# Designing a nanobody against a PadR-family domain

The target is Transcription regulator PadR N-terminal domain-containing protein, from Verrucomicrobiota.

Target sequence: MKVPSPTEFDLLSALGMREVSGRDLAKRYEEETGKSMSYGTLYTAMRRLKDGGWVTARDDEDGDRRVRYFKLSGAGATALPKLIKLQSDFALGEVVV

Starting nanobody, numbered sequentially rather than by an antibody scheme: QVQLVESGGGLVQAGGSLRLSCAASGITFSIYAMAWYRQDPGKQRALVARISSRGVTTYDDSVKGRFTISRDNAKNTVHLQMNSLKPEDTAVYYCNAALGYFTDGYWGQGTQVTVSS

In silico complex, binder last:
């Protein structure tokens, strides 16, 4: 899998193990980072994450509206906690020998 | 082993204040989002306040302006300052530590808050 950019990493951290709509993902991103994100920027980043094997996307209907949902792929769900831990260990000067 | 230990609960009259504390061990505290949840009998745990690893806070609408969540990464603690308490704030309060939204994380044992009229 391709190493996520800082923005992509923050989006992955906001996804969780369950499906999340693009609207709710943008809200979670703001709750994690304090930054807003346009839907255009969000969907571009999510397309890159999907192409990189991190996420899957599904369309469904909510009443009379089409809604896109995202979740971590199986590989993404396995890799992300390890990446978060490694990044923290490196940033805090903790090195695994 | 991971441990979250809550303290500071108790009995208080309406209009009073309490400060809940949660001490964490066995995790790299600075990368966890910390939260306080409440549980009413027969209901699922509900979010009261959350603070991200970057310090961004989120509150349930019912507690905005009355409760303040804060974290101290040097002491591995999270706090909930509860002001202007109401009888409807009576519940068991739980500390939670999670890596963003992708895990349910770790939970404390809970601390009882009782607000009498």
């Amino acid at each position: 899998m391709k190493v996520p950019s800082p923005t992509e990493f923050d989006l992955l951290s906001a996804l969780g193990m369950r499906e999340v709509s693009g609207r709710d993902l943008a809200k979670r991103y703001e709750e994690e980072t304090g930054k807003s994100m346009s839907y255009g920027t969000l969907y571009t980043a999510m397309r890159r994450l999907k192409d990189g094997g991190w996420v899957t996307a599904r369309d469904d209907e909510d009443g009379d509206r089409r809604v896109r949902y995202f979740k971590l792929s199986g590989a993404g769900a396995t890799a992300l906690p390890k990446l978060i831990k490694l990044q923290s260990d490196f940033a805090l000067g903790e090195v695994v020998v | 082993q991971v441990q979250l230990v809550e303290s500071g609960g108790g009995l208080v009259q309406a209009g009073g204040s309490l400060r809940l504390s949660c001490a964490a061990s066995g995790i790299t505290f600075s990368i966890y989002a910390m939260a306080w949840y409440r549980q009413d009998p027969g209901k699922q745990r509900a979010l009261v306040a959350r603070i991200s690893s970057r310090g961004v806070t989120t509150y349930d609408d019912s507690v905005k302006g009355r409760f303040t969540i804060s974290r101290d990464n040097a002491k591995n603690t999270v706090h909930l300052q509860m002001n202007s308490l109401k009888p409807e704030d009576t519940a068991v309060y739980y500390c939670n530590a999670a890596l963003g939204y992708f895990t349910d994380g770790y939970w404390g044992q809970g601390t009882q808050v009782t607000v009498s009229s």

All structures and binding outcomes here are computed predictions, and none has been measured.

## Around CDR1 and CDR3

Do I31N, T58L and F102E together strengthen the binder's hold on the target? No, predicted binding gets weaker, and the starting design stays. Binder I31 had rested against target I84 and S88, binder T58 had grazed target E31, and binder F102 had covered target L72, L80 and P81. The candidate has no reliable pose. Putting a charge against those leucines is a plausible cost, but the mutations cannot be separated.

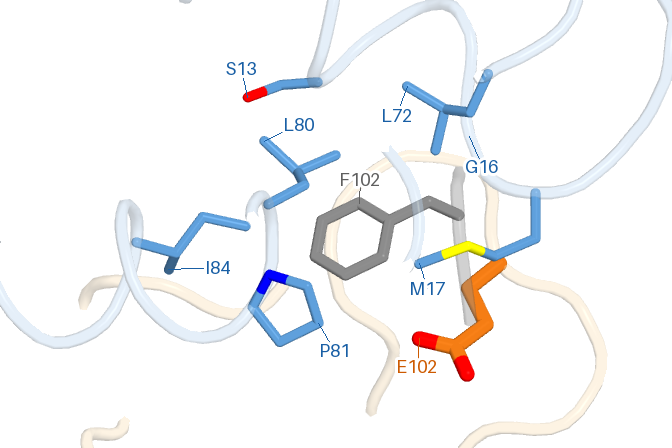
F102E near target L72, L80 and P81, with the old side chain gray, the new one orange and target residues blue. Dashes in these pictures mark polar contacts in a single prediction; the description keeps to bonds found in a majority of the models.

What happens to binding with T28D and L99F? It is predicted to improve, and both mutations carry forward. Binder L99 only brushed target I84, whereas phenylalanine lies against F9, S13 and I84. Binder D28 settles against target S88, which threonine hardly reached. Better filling of a largely hydrophobic surface probably helps, though either mutation could contribute.

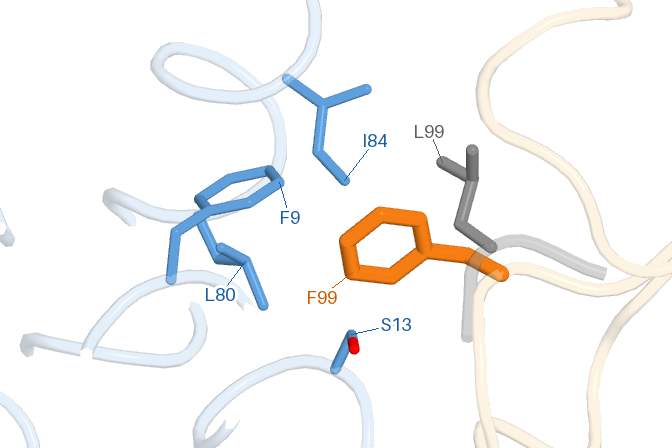
L99F beside target F9, S13, L80 and I84.

What do F99L, Y101R and F102L do to target engagement? They probably weaken it greatly, so they are dropped. The candidate replaces three binder rings and has no dependable pose. Y101 had packed against target A14, R28 and E32 and hydrogen-bonded to E31 and the S13 backbone. An arginine there could be repelled by target R28, while the leucines offer less surface than phenylalanines.

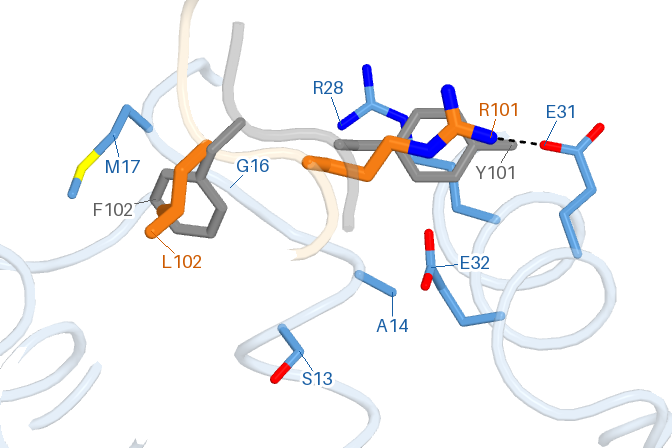
Y101R and F102L near target S13, M17, R28 and E32.

Suppose Y101T were present alone. Would this be a poorer binder? Yes, a far poorer one in the prediction, and tyrosine stays. No convincing complex emerges. Threonine retains a hydroxyl but is too short to span target A14, R28 and E32, which suggests that the ring's reach matters.

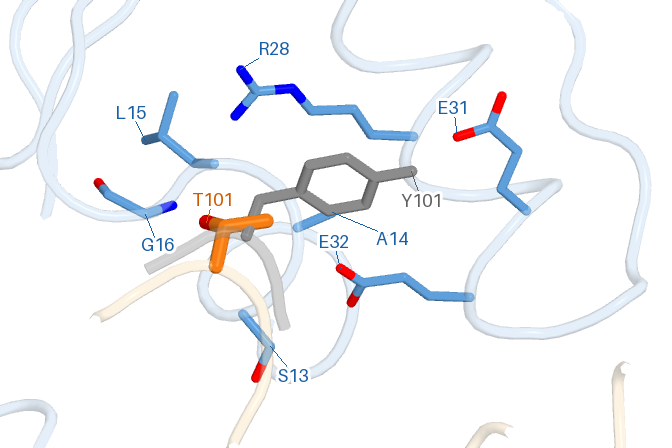
Y101T near target A14, R28, E31 and E32.

Should a candidate with D28T, F99L and F102L take priority? No, predicted binding falls, so it is set aside. Binder T28 only skims target S88, and binder L99 keeps target I84 but loses F9 and S13. Binder L102 touches target L80 and P81, giving up S13, G16, M17 and L72. Leucines can evidently support a pose, but their smaller footprint may explain the decline despite contacts gained elsewhere.

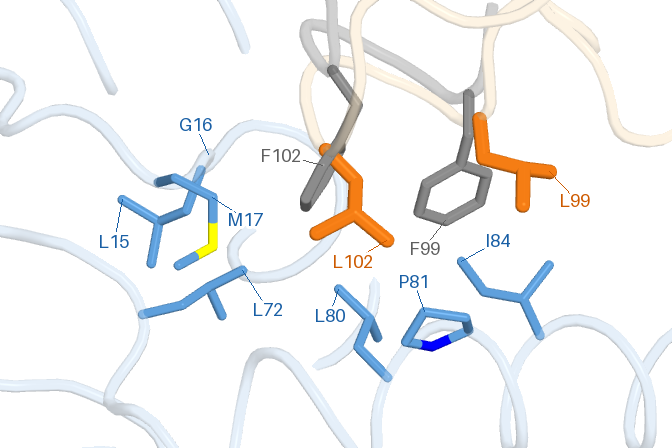
F102L and F99L near target M17, L72, L80 and I84.

Do F99L and F102D tighten the binder's grip? No, computed binding is much weaker, and neither is kept. This time the pose is uncertain. Since the previous candidate held a pose with L99, suspicion falls on D102, a short, charged side chain where a ring had met target M17, L72 and L80.

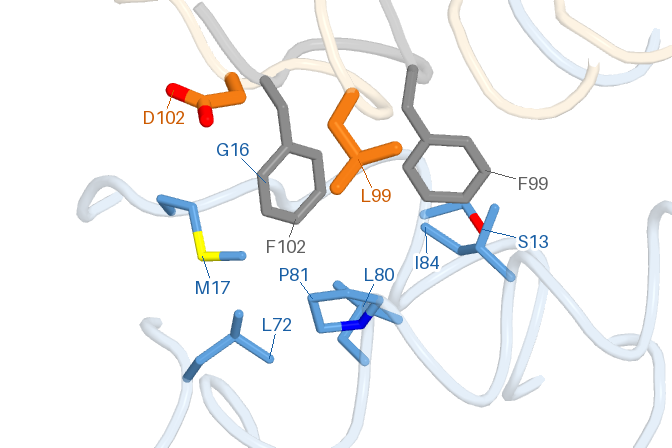
F102D and F99L near target M17, L72, L80 and I84.

How does binding respond to I31S, G100F and Y101R? It is predicted to drop sharply, and the candidate is discarded. No trustworthy pose is found. Binder I31 had only grazed target I84, and binder G100 was just within reach of target S13 and E32. A ring replacing that glycine could crowd the loop, but losing binder Y101 might be enough by itself.

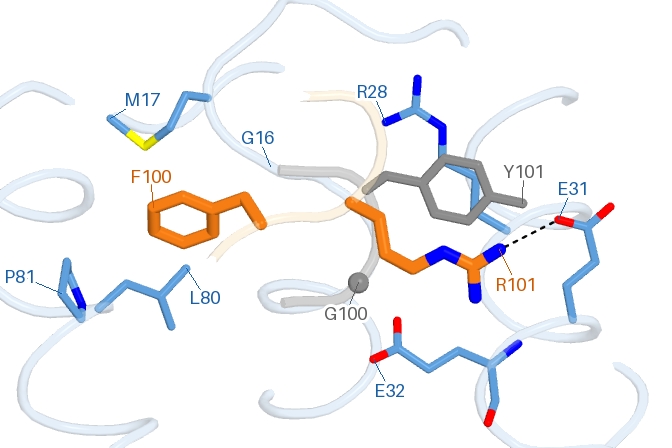
Y101R and G100F near target M17, R28, E32 and L80.

What should we expect of engagement with F99R? Probably a large loss, so phenylalanine remains. Its contacts with target F9, S13 and I84 give way to an unresolved pose. Arginine has ample length, but its charge would be costly to bury against these mostly nonpolar neighbours.

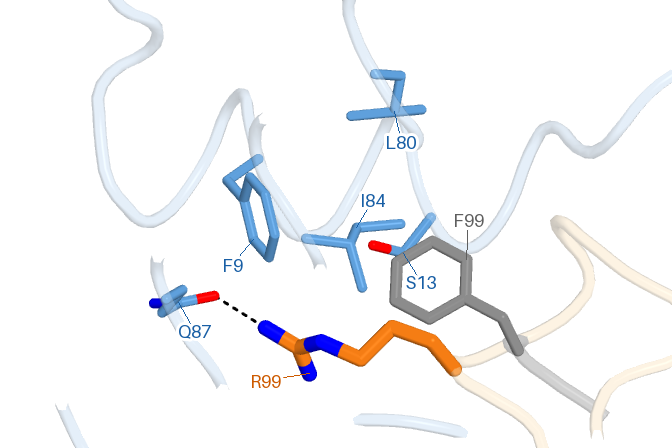
F99R beside target F9, S13, L80 and I84.

## Positions 50 and 54 in CDR2

Would R50T make the nanobody a poorer binder? Yes, it is predicted to be much poorer, and it is not adopted. Binder R50 formed a salt bridge with target E32. Threonine has neither the charge nor the length for this, and the candidate cannot be placed with confidence, suggesting that the bridge anchors CDR2.

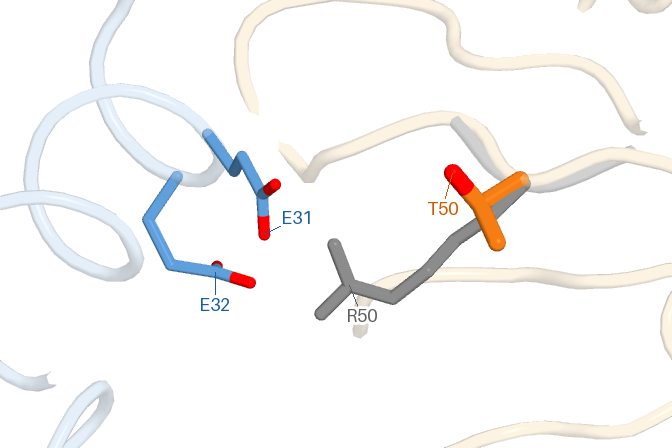
R50T near target E31 and E32, with the variant laid onto the earlier design's pose.

Is R54N worth prioritizing? No, modelled binding falls steeply, so arginine stays. Binder N54 still touches target T33 and adds a hydrogen bond to the backbone of target E32, but the salt bridge to target D10 disappears and the pose shifts. That bridge seems to outweigh both the new bond and any relief from placing arginine near the target's positive K35.

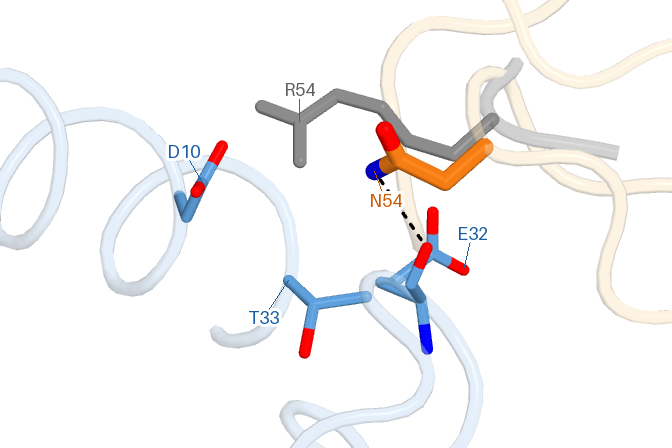
R54N beside target D10, E32 and T33.

## Positions 56, 99 and 101

Do V56P, F99W and Y101F strengthen the hold on the target? Yes, predicted binding strengthens, and this candidate becomes the best design so far. Binder W99 keeps target F9, S13 and I84 and extends to L12 and L80. Binder F101 trades a hydrogen bond to target E31 for packing against it, retaining the backbone bond to target S13. Binder P56 only skims target E31 through G34, where valine had packed against E31. Tryptophan's broader coverage is an appealing explanation, but no mutation is isolated here.

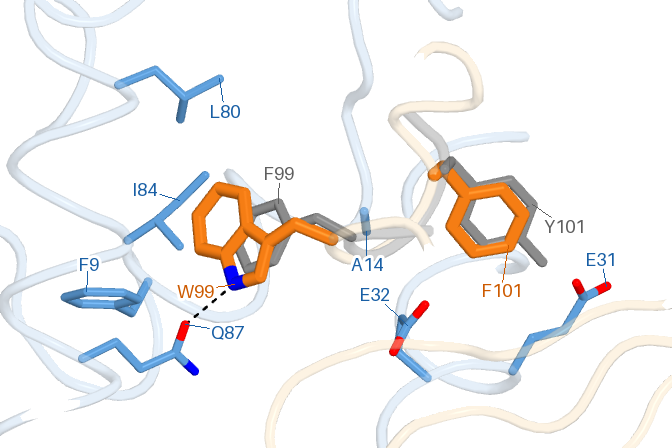
Y101F and F99W among target F9, A14, E31, L80 and I84.

What happens if we then go with F101T? Predicted binding gets far weaker, and phenylalanine is retained. The ring had covered target A14, R28, E31 and E32, and without it no reliable pose appears. Threonine has now fared badly in place of both tyrosine and phenylalanine, pointing to a need for the ring rather than the hydroxyl.

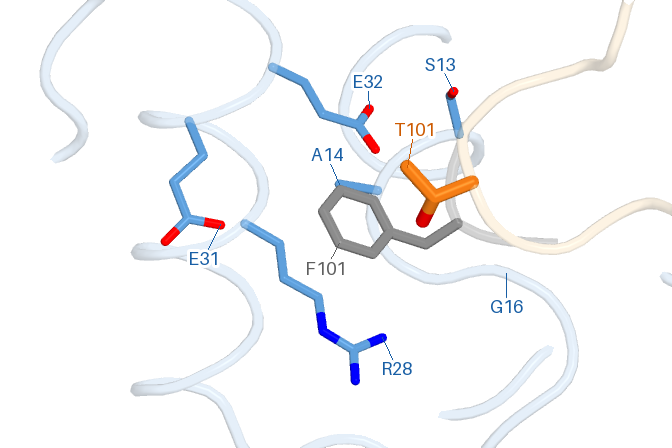
F101T near target A14, R28, E31 and E32.

## Along CDR2 and across to its neighbours

What is the likely consequence of R54P for engagement? It is probably much weaker, so the mutation is left behind. The pose becomes uncertain. Proline cannot replace the salt bridge to target D10 and may also distort the loop that meets target E32 and T33. As with asparagine, the missing positive charge is a likely cause.

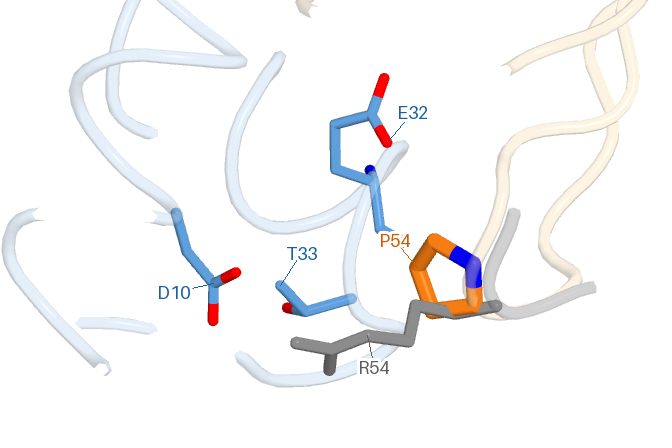
R54P near target D10, E32 and T33, with the variant laid onto the earlier design's pose.

Suppose R50A, P56G and T58R were present. Would binding suffer? Yes, severely in the prediction, and none carries forward. There is no credible pose. Binder T58 had rested on target E31, so arginine there might seem attractive, while glycine could loosen the loop. Neither can be judged separately, because the candidate also removes the salt bridge to target E32.

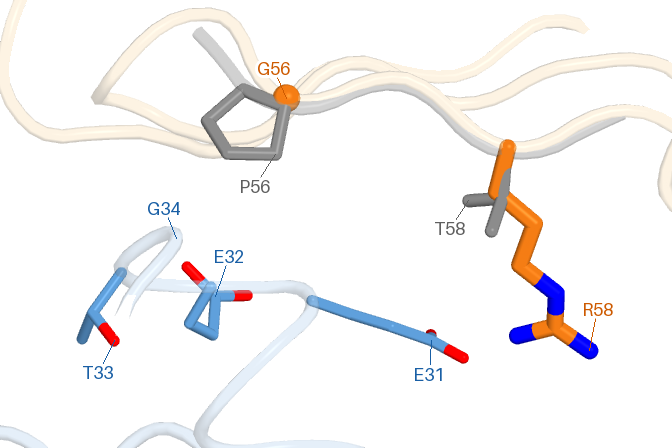
T58R and P56G near target E31 through G34, with the variant laid onto the earlier design's pose.

Should I31V, R50L and F101H be prioritized? No, expected binding falls a long way, and the best design so far stands. Again the binder has no secure placement. Valine shortens a side chain that touched target Q87 and S88, leucine cannot pair with target E32, and histidine offers target A14 and R28 a smaller, more polar ring. The lost salt bridge may suffice, leaving histidine's own effect unknown.

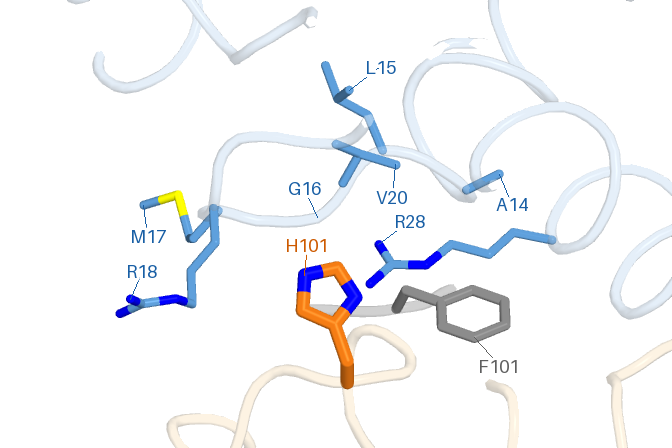
F101H near target A14, G16, M17 and R28.

Does P56V strengthen the binder's hold? Yes, predicted binding improves, and valine is kept. It packs against target E31 and G34, which proline only brushed, although a few contacts elsewhere are lost, including binder W99's with target L12. Valine may fit more snugly or free the backbone. This reversal suggests that the earlier gain came from F99W, Y101F or both, despite the proline.

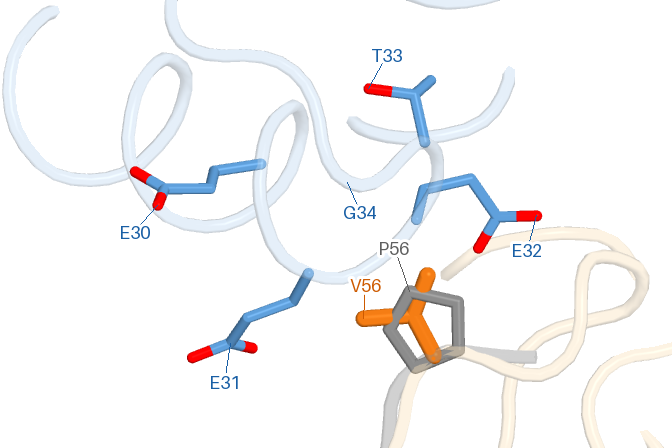
P56V beside target E31, E32, T33 and G34.

## What this target wants from a binder

The best design overall carries T28D, L99W and Y101F. It has a confidently modelled interface and is predicted to bind far better than the start.

Final sequence: QVQLVESGGGLVQAGGSLRLSCAASGIDFSIYAMAWYRQDPGKQRALVARISSRGVTTYDDSVKGRFTISRDNAKNTVHLQMNSLKPEDTAVYYCNAAWGFFTDGYWGQGTQVTVSS

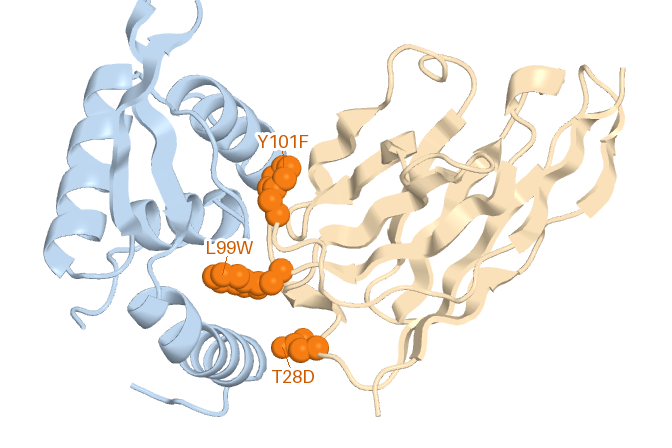
The whole final complex, with the target pale blue, the binder pale orange and side chains that differ from the start as orange spheres.

The predictions favor three aromatic residues in the binder's CDR3. W99 covers target F9, S13, L80 and I84 and hydrogen-bonds to Q87. F101 lies against target A14, R28 and E31, with a backbone bond to S13, and tyrosine also serves there. F102 spans target S13, G16, M17, L72 and L80.

In CDR2, they favor arginines at 50 and 54, paired with target E32 and D10 respectively, and valine over proline at 56. Binder S52 bonds to the backbone of target E32, and binder T58 touches target E31. In CDR1, D28 hydrogen-bonds to target S88 and I31 meets target Q87 and S88, though neither position is varied alone.

The clearest changes to avoid, by these predictions, are removing either arginine, shrinking position 101 to threonine and putting arginine at 99. Acidic residues at 102 also look unfavorable, although they appear only alongside other mutations.